Designing a nanobody against phospholipase A2 from Arctia plantaginis

Target, phospholipase A2: MMNLCTKWCGAGNIADGYEDLGTEIEADMCCRDHDNCPEVIPGGETRHNLTNTVFYSRLSCHCDNTFHRCLKSADTRAANIIGNIYFNALQTKCYRKDYPILKCTKRGGWFNTKCLAYSYDTKAEQQYQWFDVKEF

Starting nanobody, numbered sequentially along the chain: QVQLQESGGGLVQPGGSLRLSCIASGRTDDIFAMGWFRQVPGKERTFVSGILLILDRTYYVNSVKGRFTISRDRAKNTVYLQMNSLKPEDTAVYYCAARDVYTDTKYWGQGTQVTVSS

Modelled complex:
Amino acid sequence: MMNLCTKWCGAGNIADGYEDLGTEIEADMCCRDHDNCPEVIPGGETRHNLTNTVFYSRLSCHCDNTFHRCLKSADTRAANIIGNIYFNALQTKCYRKDYPILKCTKRGGWFNTKCLAYSYDTKAEQQYQWFDVKEF
Amino acid sequence: QVQLQESGGGLVQPGGSLRLSCIASGRTDDIFAMGWFRQVPGKERTFVSGILLILDRTYYVNSVKGRFTISRDRAKNTVYLQMNSLKPEDTAVYYCAARDVYTDTKYWGQGTQVTVSS
């Protein structure tokens, strides 16, 4: 299992090393809970007729929204850095089953790169598809 | 707790260039992003360009891609916006903005006027 969240919590990318976990235990718990999401499409794999074209796992929108709330609640320096990287910098997408998207109707976020609202074809059958994750 | 000071605006002919600067001071260690917004009278401030400081990743609104370049000088706590091939529609007050990782507060500079006209 290759998950960006595990790498950030266990690697020196955000912290000064694994020994610094005392100040980052709350963020690490969020990352580990995120890694246990049962609704995942690993990097390079196809599930639900969706192909994940990036090297890291992408999760259901439910799991990513839970991760977002966890990091916001922890509100430590590490949690905020991880959140900004995952949700803002990496252009992360999540998947869910919904009516087919017709277009993005509202853009926003700090860099105007996120779709905040979508219009849907409510006459068509629901399907799995990719959505932008929330801005952190 | 963070102060932003812009400079470099002015009057320029179409096709010309300007370089905006924004110096950040105060408690800058926790700033995760800086960028430029612009405002035409009677309209809301709109995003122009930004830089995510932790990764040095840059962002641009489509209308300025290829013409504007955002950069930073880490030693001087300064962010720059190089504006080339300026058009009359680029006329606006340009604001430097910054965002802290721990608060929802956005910090704004006072703004600098950019006017592009013949």

All structures and changes in binding described here were computed, not measured.

The first mutant changed three CDR2 residues: I to A at position 51, L to N at 52 and R to T at 57. Their original contacts were unknown, since the starting design could not be placed reliably on the target. The mutant was predicted to improve binding and became the running best. N52 hydrogen-bonded to the backbone of target A89, A51 grazed target F111, and T57 found no consistent partner. An amide can bond to backbone where leucine cannot, which may have helped settle the loop.

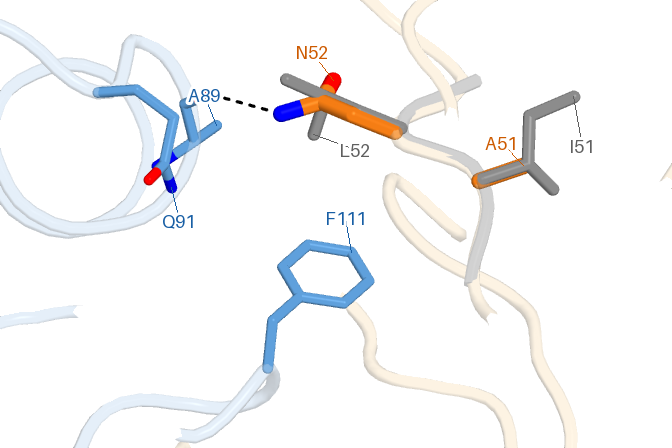
L to N at 52 and I to A at 51 near target A89, Q91 and F111, with the old binder overlaid on the new pose (old side chains gray, new orange, target blue). Only one of the repeated predictions is pictured each time, with dashes for its possible hydrogen bonds; the description keeps to bonds found in a majority of the models.

Next came G to Y at position 50 in CDR2, with R to D at 99 and Y to S at 102 in CDR3. G50 had brushed target F111, R99 had lain against target W110 and formed a salt bridge with E135, and Y102 had rested on target R77 and I81. Predicted affinity fell sharply, and the mutant was dropped. No reliable pose remained. Facing E135 with another negative charge is a plausible cause, though tyrosine may also have crowded position 50.

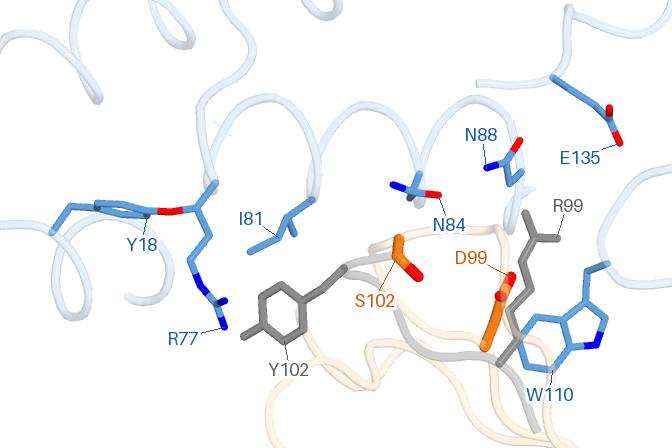
R to D at 99 and Y to S at 102, with target R77, I81, W110 and E135.

The third mutant paired F to Y at position 32 in CDR1 with A to G at 97 in CDR3. F32 had sat against target N88 and A89, while A97 had just reached target W110. It outperformed the running best in silico, and both mutations were kept. Each position retained its contacts, while binder F47, Y59 and W108 gained contacts with target N112, T113 and W110, respectively. Removing the methyl group at 97 may have let this face of the nanobody settle closer.

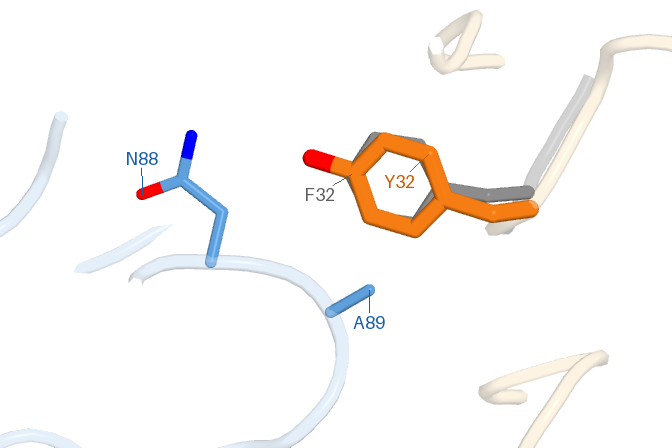
F to Y at 32, with target N88 and A89.

Then came Y to F at position 59 in CDR2, with V to L at 101 and Y to S at 102 in CDR3. Y59 had touched target Q91, F111 and T113. V101 had contacted target I85 and bonded through its backbone to N84, and Y102 had covered target R77 and I81. Predicted binding improved, and all three were carried forward. F59 lost Q91, but L101 added nonpolar contact and a backbone-to-backbone hydrogen bond with I81. S102 stayed against R77, and its backbone bonded to target N80. Binder D30 gained a salt bridge with R77, and binder Y32 a hydrogen bond to N84. A longer aliphatic residue beside a smaller neighbour probably fitted CDR3 better to the target helix.

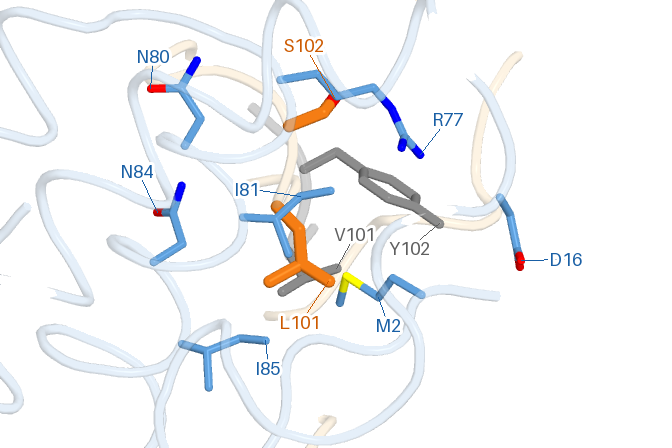
V to L at 101 and Y to S at 102, with target R77, N80, I81, N84 and I85.

A single reversion followed, F to Y at position 59, where the ring had lain against target F111 and T113. This mutant was expected to be a stronger binder and became the running best. Y59 kept the same partners, while binder F47 gained contact with target W110 and binder A33 lost it. The hydroxyl was therefore favored, though the contacts do not show why.

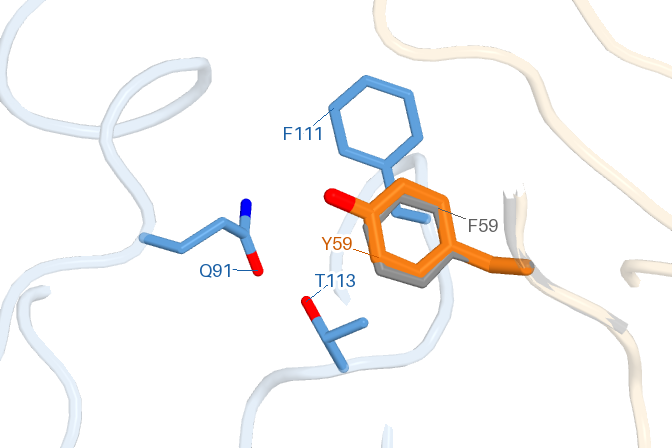
F to Y at 59, with target Q91, F111 and T113.

The next mutant combined Y to S at position 59 with A to K at 98 and T to L at 103 in CDR3. Y59 had covered target F111 and T113, A98 had skimmed target W110, and the T103 backbone had bonded to target N84. It underperformed by a wide margin in silico and was discarded. S59 bonded to the F111 backbone but gave up the ring's contacts, K98 still only skimmed W110, and L103 lost the N84 bond. The new hydrogen bond apparently could not offset these losses.

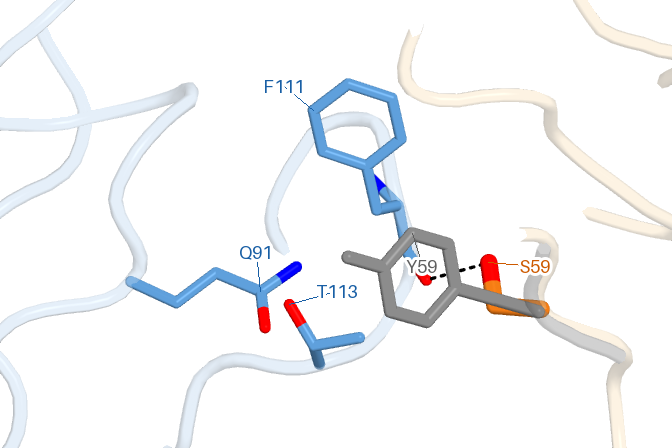
Y to S at 59, with target Q91, F111 and T113.

Three CDR3 mutations came next: D to E at position 100, L to F at 101 and T to V at 103. D100 had grazed target N84, L101 had nestled against target I81 and I85, and the backbones of L101 and T103 had bonded to N84. Predicted binding was greatly reduced, so the running best stood. E100 remained marginal, F101 kept I81 but lost I85, and both backbone bonds to N84 disappeared. Side-chain shape can evidently affect where a loop's backbone lies.

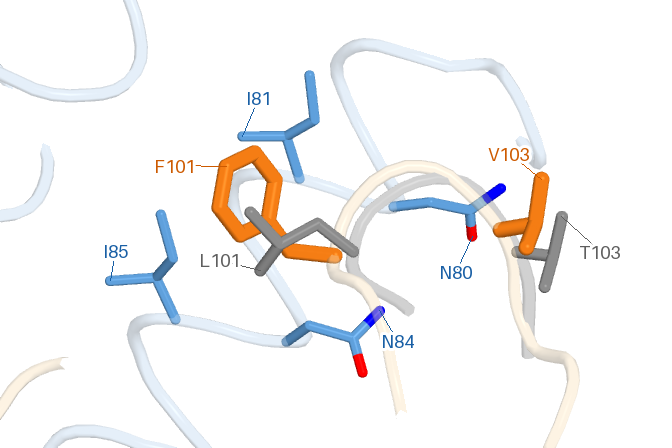
L to F at 101 and T to V at 103, with target N80, I81, N84 and I85.

Another mutant carried A to I at position 51, N to E at 52 and S to Y at 102. A51 and N52 had been beside target F111, with N52 bonded to the A89 backbone, while S102 had met target R77 and N80. The combination was predicted to impair binding severely and was rejected. The model could no longer place it with confidence. Glutamate cannot donate a hydrogen bond as asparagine does, making it a likely culprit, especially as tyrosine at 102 had been compatible with earlier poses.

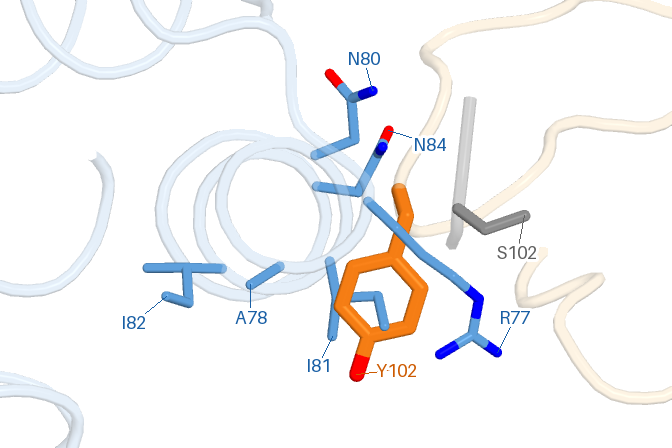
S to Y at 102, overlaid on the earlier design's pose, with target R77, N80 and I81.

CDR3 then received G to W at position 97, L to T at 101 and S to W at 102. G97 had been at the edge of target W110, L101 against target I81 and I85, and S102 against target R77. Predicted affinity fell steeply, and none was kept. There was no dependable pose to inspect. Two tryptophans may have overfilled the site, while threonine offered the isoleucines less nonpolar surface.

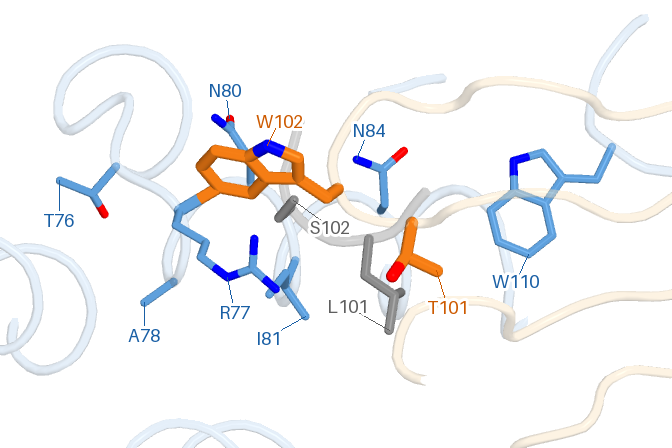
L to T at 101 and S to W at 102, with target R77, N80, I81 and N84.

The following mutant had D to A at position 30 in CDR1, I to K at 54 in CDR2 and G to R at 97. D30 had paired with target R77, I54 had leaned on target A89, and G97 had bordered target W110. It was expected to be a much weaker binder and was set aside. Its placement was uncertain. Losing a salt bridge and putting long, charged side chains beside nonpolar groups could each have contributed.

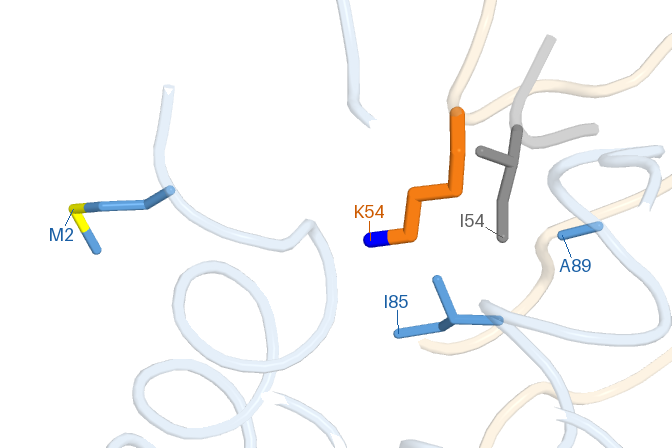
I to K at 54, with target M2, I85 and A89.

In CDR1, D to N at position 30 was combined with A to P at 33. D30 had formed the salt bridge with target R77, and A33 had touched target F111. Predicted binding dropped markedly, leaving the running best in place. P33 added contact with target W110, but neutral N30 hardly reached R77, and binder Y32 lost its hydrogen bonds to target N84 and N88. The missing charge or proline's rigid backbone may have displaced the loop.

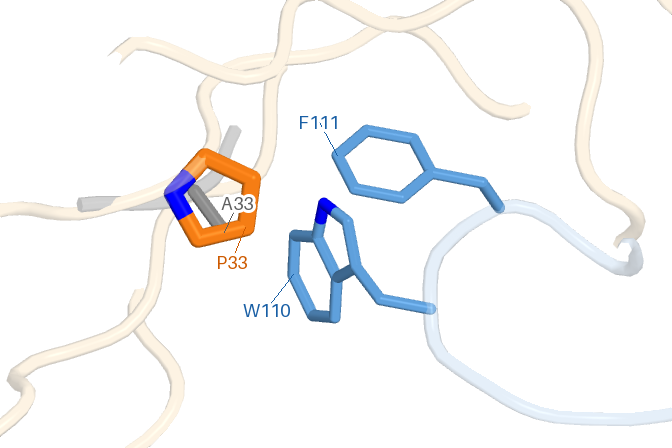
A to P at 33, with target W110 and F111.

Next were L to V at position 101, D to N at 104 and K to A at 106, all in CDR3. L101 had spanned target I81 and I85, D104 had formed a salt bridge with target K72, and K106 had lain along target W110. The mutant underperformed heavily in silico and was not retained. V101 kept its backbone bonds but lost I85, N104 lost the salt bridge, and A106 still touched W110. Binder R99 also lost its bond to the backbone of target F136. Reduced reach and lost charge pairing probably both mattered.

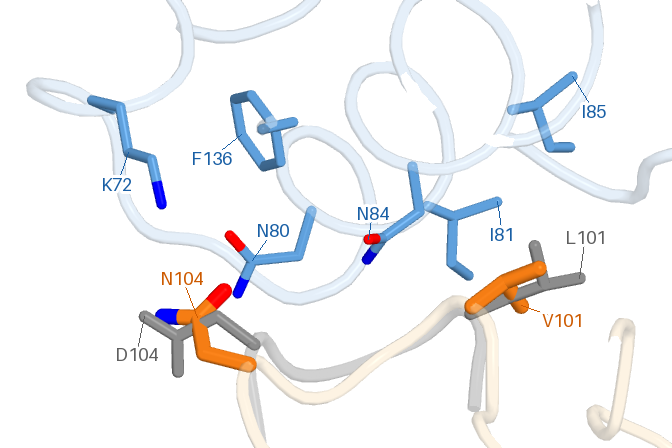
L to V at 101 and D to N at 104, with target K72, I81, N84 and I85.

Tyrosines went in next: N to Y at position 52, I to Y at 54 and L to Y at 101. N52 and I54 had both met target A89, and L101 had engaged target I81, N84 and I85. Predicted affinity fell far below that of the running best, which was kept. Y52 added contact with target N88 and Y54 moved to target W8 and I85, but the backbone bonds with A89 and I81 vanished. Binder F47 also left target W110 and N112. The bulky rings seem to have gained surface at the expense of fit.

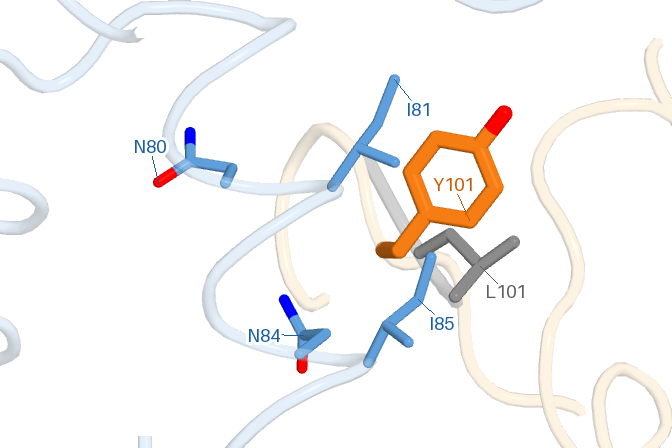
L to Y at 101, with target N80, I81, N84 and I85.

Then A to I at position 33 joined L to Q at 101 and S to V at 102. A33 had contacted target F111, L101 target I81 and I85, and S102 target R77 and N80. These mutations were predicted to impair binding greatly and were dropped. I33 reached target W110 and V102 reached I81, but Q101 lost I85 and the I81 backbone bond, and V102 lost the N80 bond. Polar glutamine was probably a poor match for the isoleucines.

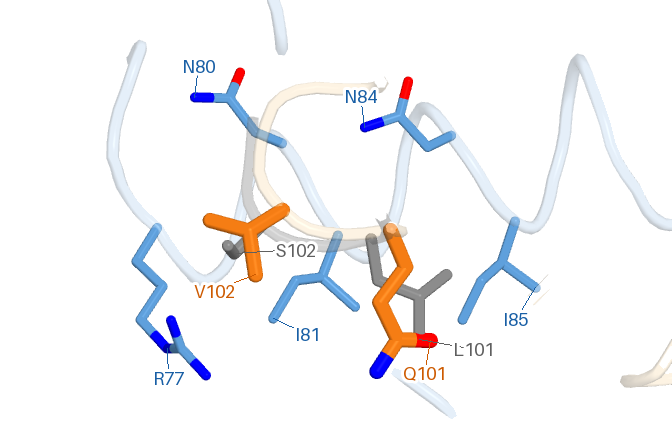
L to Q at 101 and S to V at 102, with target R77, N80, I81, N84 and I85.

S to G at position 102 was tested alone, removing a side chain that had touched target R77. Predicted binding was essentially unchanged, and serine stayed. G102 lost the R77 contact but preserved the backbone bond to target N80, suggesting that the serine side chain contributed little.

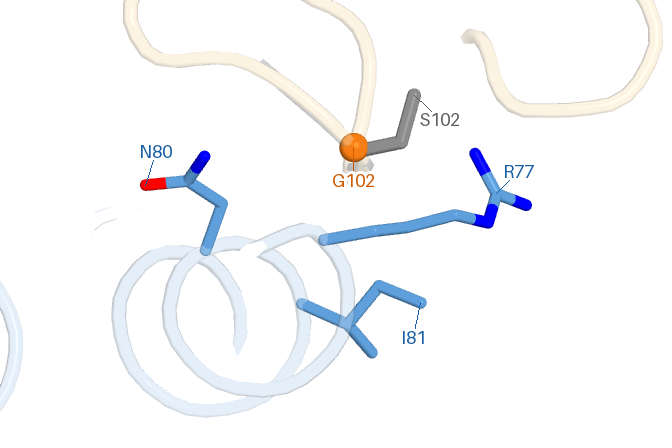
S to G at 102, with target R77, N80 and I81.

A further mutant had I to V at position 54, G to H at 97 and S to T at 102. I54 had touched target A89, G97 had grazed target W110, and S102 had bonded to target N80. It was expected to be a far weaker binder and was rejected. V54 kept A89, H97 had no stable partner, and T102, like valine, reached target I81 but lost the N80 bond. Binder F47 lost target W110 and N112. Branching at 102 or bulk at 97 may have shifted the pose.

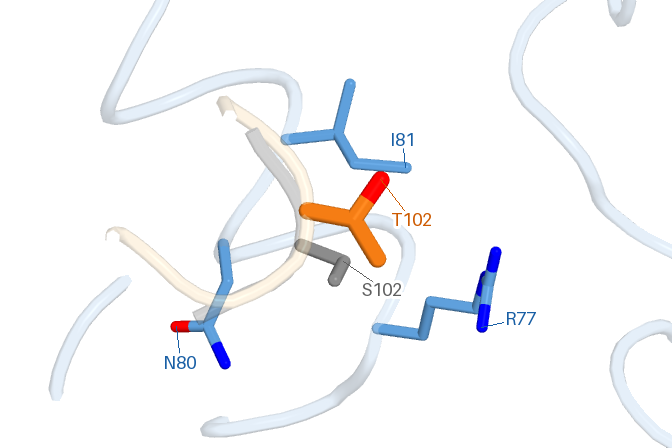
S to T at 102, with target R77, N80 and I81.

G to L at position 35 in CDR1 was combined with G to S at 97 and D to E at 100. Both glycines had lightly touched target W110, and D100 had brushed target N84. Predicted binding was strongly reduced, and the mutant was discarded. L35 met target F111, S97 had no lasting contact, and E100 changed little. Binder D30 lost its salt bridge, and binder Y32 its bonds to target N84 and N88. The glycines may have been providing needed room.

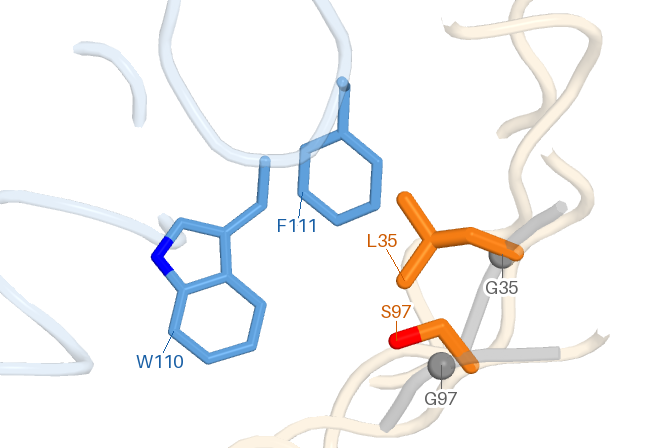
G to L at 35 and G to S at 97, with target W110 and F111.

The best design overall was the fifth mutant, which had a confidently modelled interface and far better predicted binding than the start.

Final nanobody: QVQLQESGGGLVQPGGSLRLSCIASGRTDDIYAMGWFRQVPGKERTFVSGANLILDTTYYVNSVKGRFTISRDRAKNTVYLQMNSLKPEDTAVYYCGARDLSTDTKYWGQGTQVTVSS

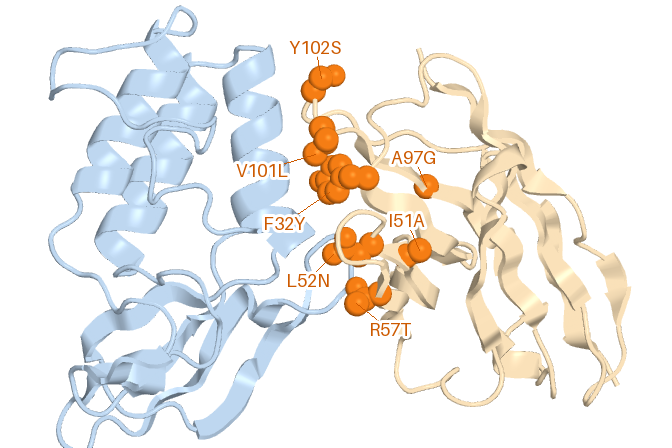
The final complex, with the target pale blue, the binder pale orange and side chains that differ from the start as orange spheres.

Along the target's helical surface, the predictions favor leucine at binder position 101, spanning I81 and I85, and serine or glycine at 102, with the backbone from 101 to 103 bonding to N80, I81 and N84. Binder Y32 supplies hydrogen bonds to N84 and N88, N52 bonds to the A89 backbone, and I54 and L55 cover A89 and L90. Around the target loop from W110 to T113, they favor binder aromatics F37, F47, Y59 and W108, with small residues at 33, 35 and 97. Complementary charges complete the interface, pairing binder D30, R99 and D104 with target R77, E135 and K72, respectively.

The predictions argue against removing those charges, enlarging the small positions, or putting aromatic or polar residues at 101. Most mutations were tested in groups, so these individual preferences remain inferences. Added side-chain contact repeatedly failed to improve predicted binding when existing hydrogen bonds were lost.